A tryptophan on a helix of the target, an HTH arsR-type domain-containing protein from Streptomyces, offers a broad aromatic surface to a binder. The starting design, an 80-residue minibinder with two helices, laid several side chains against it. All structures and binding outcomes here were computed, not measured.

Target: MPPDVFSALANPVRRQLLDALRNGPRAVNDLAGRFELSRPAISEHLQVLRQARLVREEPRGRQRFYHLEPMPLAEVGEWLHPFEHYWRARMSSLRDLLDETALDEKDLDMKDLDEQGVDTKPTDQHSKDPQP

Starting binder: MSRRRRERKERVLRATVRVAREIGRGLDRYVRRRRERLRELGYSEAEAAEIAAVIREILVEQMAPERPPLLERAARILAR

Structure prediction before any mutation:
């Protein structure tokens, strides 16, 4: 993994610029407008990304469009992917407990209503009482 | 508040704290292993430290969209 890729990713603005390019190429003016930064400041960030081969430049008339290069990002993903699985598993175990807790709370609410004598069911001959 | 509701709240609190600690310790270990791997690949200590810090920052950002909704749900249970 070349250090220039991670150096390029070190700045949060550059990570956000890459995110803005996920759905297609964008012109420098469009990116400058989105980030409330001057055009020269955006161009400097884009040149750092281009030197790391994370984006490529396409001239279109007076404008330059920048395209995301997916292969170096896939390498970054391989460095991150095992930890993503780890933390997602931990969050899933908490979610499972919260789901169980919601079910228990529903049962407790029904018990509280029964203890107060509130009828929580339609009137009928209930099946658990075989006696008249 | 009934005894069963208190016990449920305690379970949720312990699990929330446990999960947060496991993720934090796991992150520290993972970043350290990445830093060591970079040294094995020939990067200097300064380079490995800088790259490891970026890896940590990206991983924290990855977790951010998922953590607030789940923690908010746990907090609602604890507030009852």
């Amino acid at each position: 993994m070349p250090p220039d890729v991670f150096s390029a990713l070190a700045n949060p603005v550059r990570r956000q610029l890459l995110d803005a390019l996920r759905n297609g190429p964008r012109a420098v003016n469009d990116l400058a407008g989105r980030f409330e930064l001057s055009r020269p400041a955006i161009s400097e960030h884009l040149q750092v990304l281009r030197q790391a081969r994370l984006v490529r430049e396409e001239p279109r008339g007076r404008q330059r469009f920048y395209h995301l290069e997916p292969m170096p990002l896939a390498e970054v993903g391989e460095w991150l992917h095992p930890f993503e699985h780890y933390w997602r598993a931990r969050m899933s175990s908490l979610r499972d407990l919260l789901d169980e807790t919601a079910l228990d709370e529903k049962d407790l609410d029904m018990k509280d209503l029964d203890e107060q004598g509130v009828d929580t069911k339609p009137t009928d001959q209930h099946s658990k009482d075989p006696q008249p | 508040m009934s005894r069963r509701r208190r016990e449920r709240k305690e379970r949720v609190l312990r699990a929330t704290v446990r999960v947060a600690r496991e993720i934090g310790r796991g992150l520290d270990r993972y970043v350290r292993r990445r830093r060591e791997r970079l040294r094995e690949l020939g990067y200097s200590e300064a380079e490995a430290a800088e790259i490891a810090a970026v890896i940590r920052e990206i991983l924290v950002e990855q977790m951010a969209p998922e953590r607030p909704p789940l923690l908010e749900r746990a907090a609602r249970i604890l507030a009852r």

## R5N/L27I/R34L

On the binder's first helix, Arg34 lay against that tryptophan, target Trp79, and Leu27 against target Phe83; Arg5 had no stable partner. The mutant was expected to be a much weaker binder and could not be placed reliably. Leucine may lack arginine's reach across the ring.

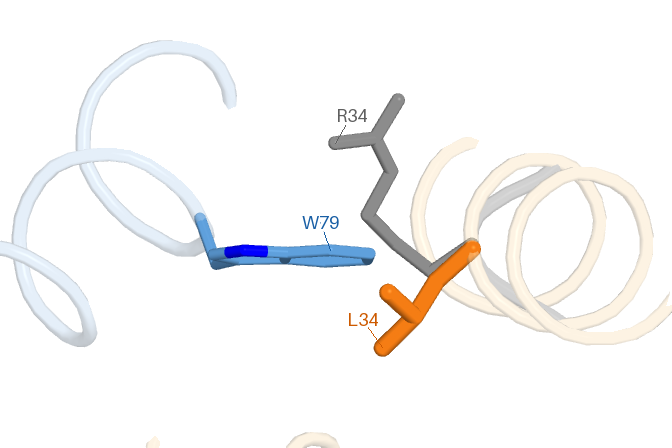
R34L beside target Trp79, with the old side chain gray, the new one orange and target residues blue. Only one of the repeated predictions is pictured each time, with dashes for its possible hydrogen bonds; the text counts only contacts that most of the models share.

## I23H/Y43R/R73S

Binder Ile23 nestled among target Trp87, Arg90 and Met91, while Tyr43, in the loop, touched target Pro3 and hydrogen-bonded to the backbone of target Met1. Arg73 made no lasting contact. These mutations were predicted to be very harmful, leaving the pose uncertain. Polar histidine may suit that greasy patch poorly.

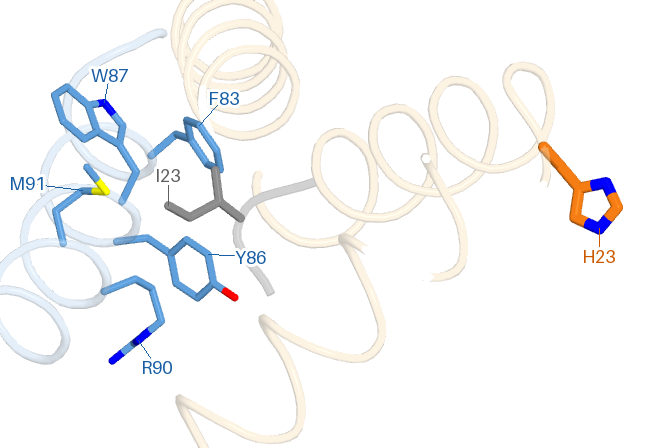
I23H with target Phe83, Tyr86, Trp87, Arg90 and Met91.

## R11K/I23V/E61R

Besides shortening Ile23, this mutant changed Arg11, which grazed target Leu97 and Thr101, and Glu61, a second-helix residue salt-bridged to target Arg15. It was expected to reduce affinity, and no dependable pose emerged. Repulsion between two arginines is one plausible cause.

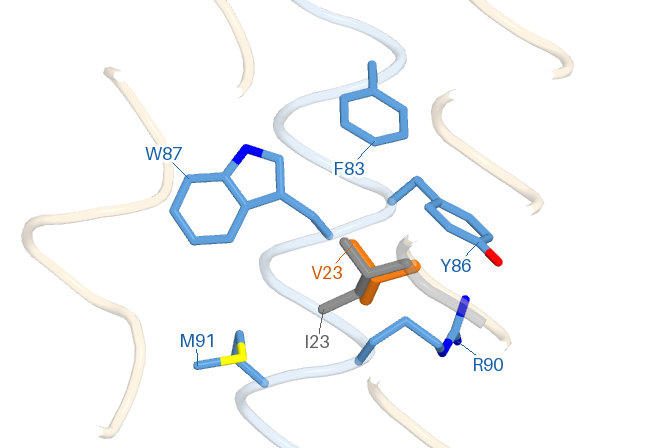
I23V near target Trp87, Arg90 and Met91.

## R4Q/Y30K/L59Y

Binder Tyr30 rested on target Pro82 and Phe83 and hydrogen-bonded to the backbone of Trp79. Leu59 met target Leu80 and Phe83, and Arg4 had no regular partner. A far weaker binder was expected, with no clear placement. Lysine probably replaces the ring poorly, and tyrosine at 59 may crowd the interface.

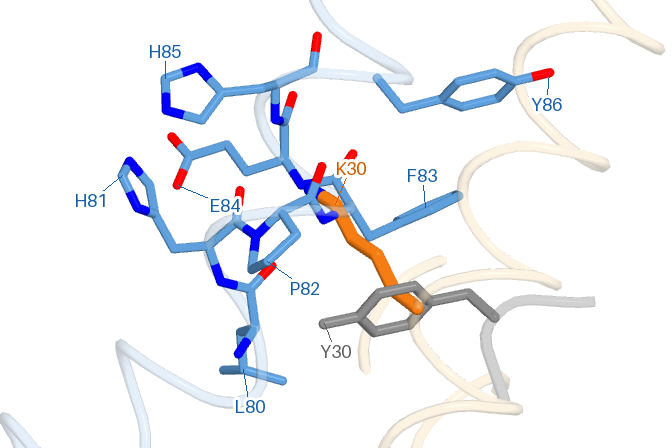
Y30K near target Leu80, Pro82 and Phe83.

## I23M/L27I/Y30R

All three original residues lined one face of the first helix, covering the target from Pro82 to Met91. Replacing them was predicted to be highly harmful, and the complex was left unresolved. Again a charged chain had displaced the ring at 30, though either companion could share the blame.

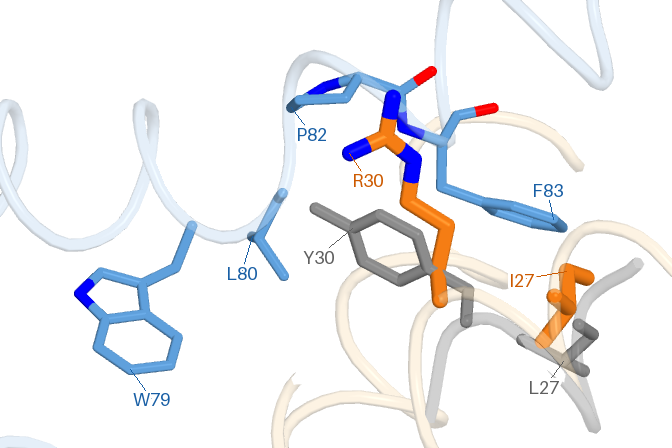
Y30R and L27I with target Trp79, Leu80, Pro82 and Phe83.

## R8N/V12R/A74L

Binder Arg8 and Val12 both touched target Thr101, with Val12 also meeting Leu98; Ala74 lacked a steady contact. The combination was expected to reduce affinity sharply and gave no trustworthy pose. Arginine may be too long and polar for valine's spot.

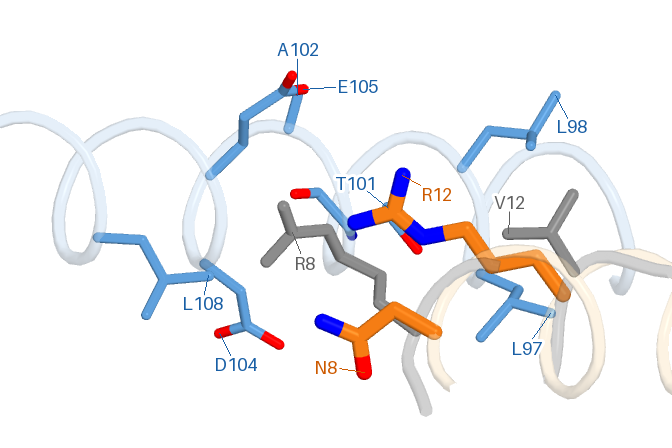
V12R and R8N near target Leu97, Leu98 and Thr101.

## R11K/G26L/R80Y

Binder Gly26 just brushed target Phe83 and Tyr86, Arg11 made only its glancing contacts, and the terminal Arg80 held nothing consistently. This mutant was expected to be a much weaker binder, its position unsettled. The space beside those rings may be too tight for leucine.

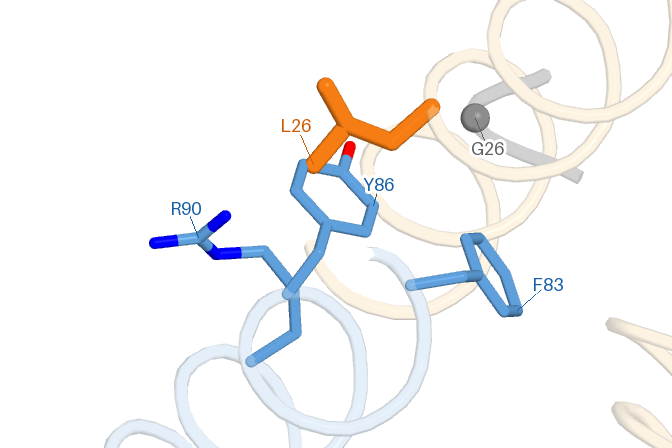
G26L with target Phe83, Tyr86 and Arg90.

## R8D/R11E/I51D

Acids replaced two arginines near target Thr101, along with Ile51, which sat against target Phe6. The prediction was that they would be very harmful, and no credible pose remained. The target is already acidic around Glu100 and Asp104, and aspartate likely makes a poor partner for phenylalanine.

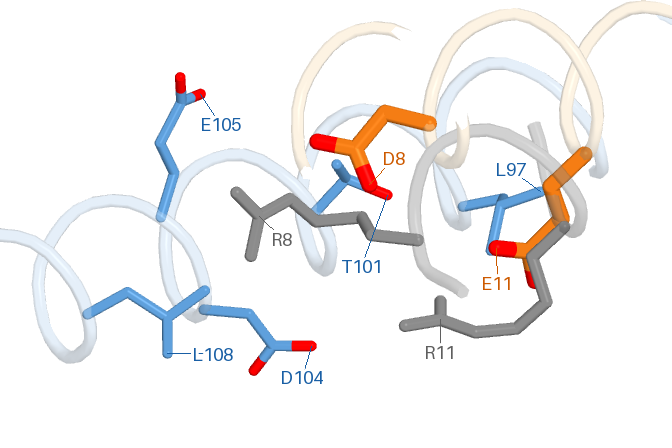
R8D and R11E near target Leu97, Thr101, Asp104 and Glu105.

## R11I/E61M

Hydrophobic side chains took over from the lightly engaged Arg11 and from Glu61, the partner of target Arg15. The pair was expected to reduce affinity greatly, with no firm binding position. Both mutants altering Glu61 fared badly, suggesting its salt bridge matters, but both also altered Arg11.

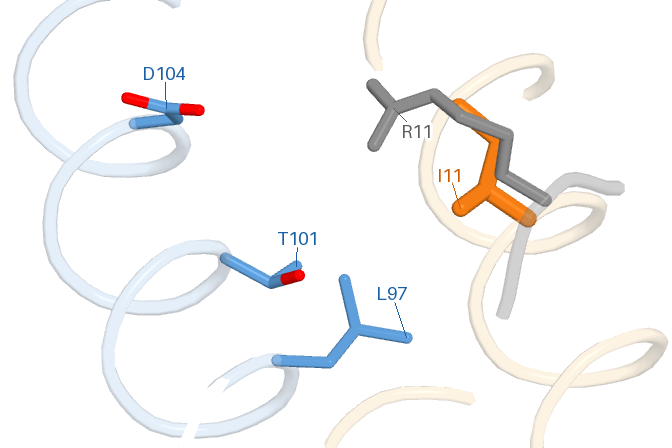
R11I with target Leu97, Thr101 and Asp104.

## R4Q/L38M/Q62L

Binder Leu38 leaned on target Trp79, Gln62 skimmed target Leu80, Glu84 and Trp87, and Arg4 had no fixed partner. Together the mutations were predicted to be severely harmful, and placement was unreliable. Leucine at 62 offers the nearby glutamate no polar group, which may have contributed.

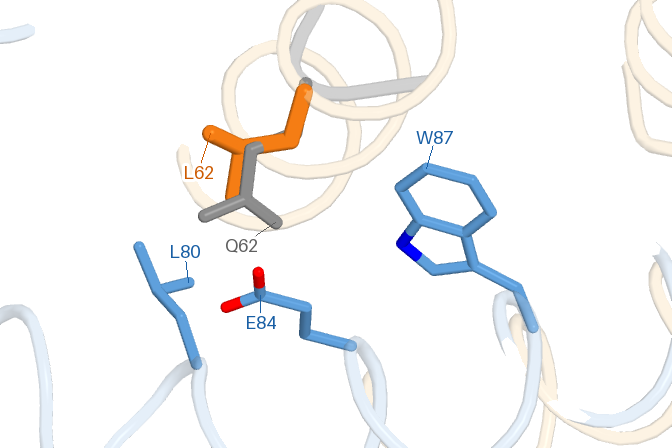
Q62L with target Leu80, Glu84 and Trp87.

## E57K/L59K/A74I

On the second helix, Glu57 formed another salt bridge to target Arg15, Leu59 touched target Leu80 and Phe83, and Ala74 had no persistent contact. A weaker binder was expected, without a convincing pose. One lysine would presumably repel Arg15, while the other would put charge against a hydrophobic surface.

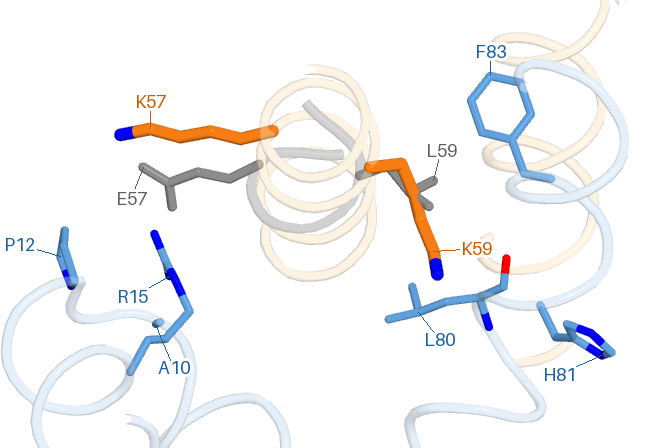
L59K and E57K near target Arg15, Leu80 and Phe83.

## R8K/I23P/I55M

Binder Ile55 spanned target Phe6 and Trp79, Arg8 touched target Thr101, and Ile23 filled the patch by target Trp87. This set was expected to reduce affinity steeply, leaving no well-defined complex. Proline lacks the backbone hydrogen a helix needs and may have distorted this one.

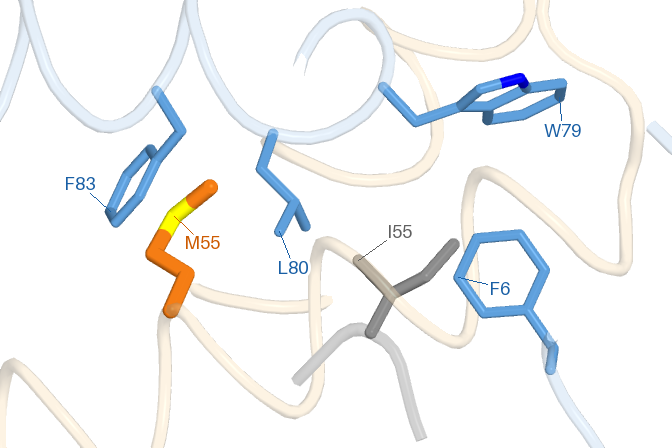
I55M with target Phe6, Trp79, Leu80 and Phe83.

## Y30F/R80W

Binder Tyr30 gave up the hydroxyl that could bond to target Trp79's backbone, and the unengaged Arg80 became tryptophan. The mutant was expected to be a stronger binder and became the running best.

Phe30 kept target Pro82 and Phe83 and added Leu80, which binder Ile55 now reached too. Binder Arg34 took over the hydrogen bond to Trp79's backbone, and Arg11 gained a salt bridge to target Glu100. Binder Trp80 found no steady partner, so Phe30 is the likelier contributor, though it was not tested alone. The ring seems to matter more than the hydroxyl.

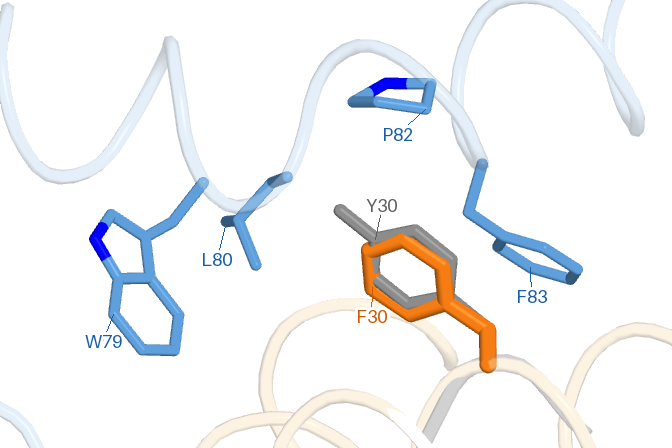
Y30F with target Trp79, Leu80, Pro82 and Phe83.

## I23L/R67L

In the running best, Ile23 touched target Trp87 and Arg90, and Arg67 lay along target Met91. Two leucines were predicted to be harmless but no improvement, and were not kept.

Both preserved those contacts while the pose shifted. Binder Glu66 and Leu70 reached target Met91, and Ile58 reached target Leu80, but binder Arg5, Arg8 and Lys9 lost interactions near the target's far end. Gains and losses may have cancelled.

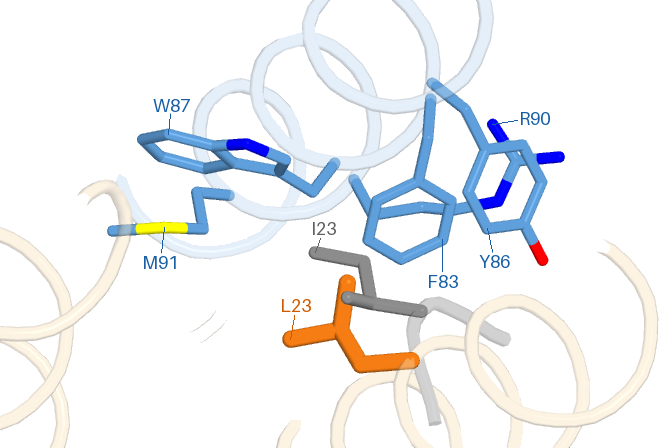
I23L near target Trp87, Arg90 and Met91.

## R8Q/L59S/E66H

Binder Arg8 touched target Thr101 and hydrogen-bonded to its backbone, and Leu59 covered target Leu80 and Phe83. Glu66 rested on target Trp87, with a backbone hydrogen bond to target Arg95. The trio was expected to enhance affinity and joined the running best.

His66 retained both interactions, Gln8 lost the hydrogen bond, and Ser59 touched only Phe83. Binder Ile55 also let go of target Leu80, while Arg5 traded a salt bridge with target Asp107 for contact with Leu103. Binder Gln62 settled against target Glu84 and Trp87, perhaps given room by the small serine. The contacts do not clearly explain the gain.

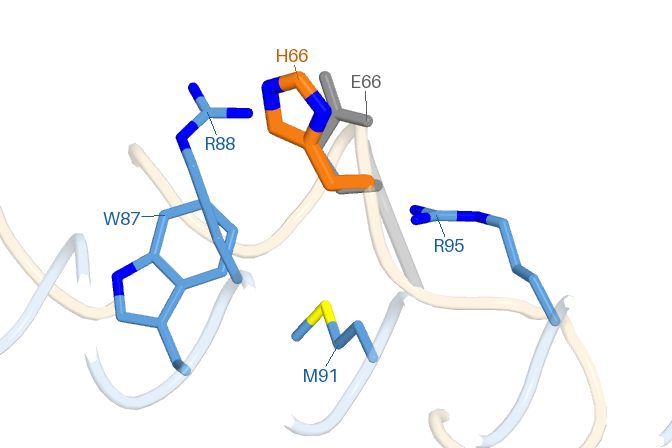
E66H with target Trp87, Arg88, Met91 and Arg95.

## E7R/Q62R/W80R

Binder Gln62 now hydrogen-bonded to target Glu84 and touched Trp87, whereas Glu7 and Trp80 had no steady partners. Three arginines were predicted to be helpful, and all were carried forward.

Arg62 formed a salt bridge with Glu84, a plausible source of the gain, while the other two stayed unengaged. The pose also moved: binder Arg4, Ile23 and Leu70 picked up target Leu108, Phe83 and Met91 respectively, as binder Arg5, Lys9 and Val12 each shed a contact.

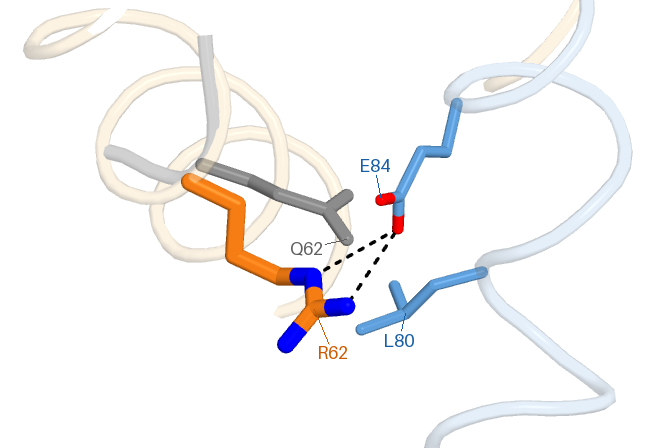
Q62R with target Leu80 and Glu84.

## What the target wants

The best design overall carried E7R/R8Q/Y30F/L59S/Q62R/E66H. It was expected to be a much stronger binder than the start, with a confidently modelled interface.

Final binder: MSRRRRRQKERVLRATVRVAREIGRGLDRFVRRRRERLRELGYSEAEAAEIAAVIREISVERMAPHRPPLLERAARILAR

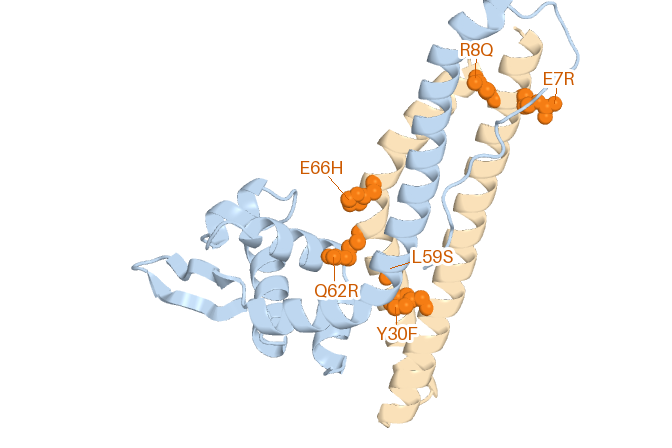
The whole final complex, target pale blue and binder pale orange, with side chains that differ from the start as orange spheres.

The predictions favor a long hydrophobic face. Binder Phe30 covered target Leu80, Pro82 and Phe83, with isoleucine or leucine at 23 by target Trp87. Binder Arg34, Arg37, Leu38, Leu41 and Ile55 surrounded target Trp79. Binder Ile51, Val54 and Ile58 met target Phe6, and Val12 met target Leu98 and Thr101.

Around that face, they favor matched charges: binder Glu57 and Glu61 for target Arg15, Glu22 for target Arg90, Arg62 for target Glu84, and Arg11 for target Glu100.

They disfavor charge at binder positions 12, 30 and 51, bulk at 26, proline at 23, and positive residues facing target Arg15. Position 59 accepted a small serine, whereas mutants with tyrosine or lysine there fared poorly. Because every mutant combined mutations, these single-position preferences remain inferences.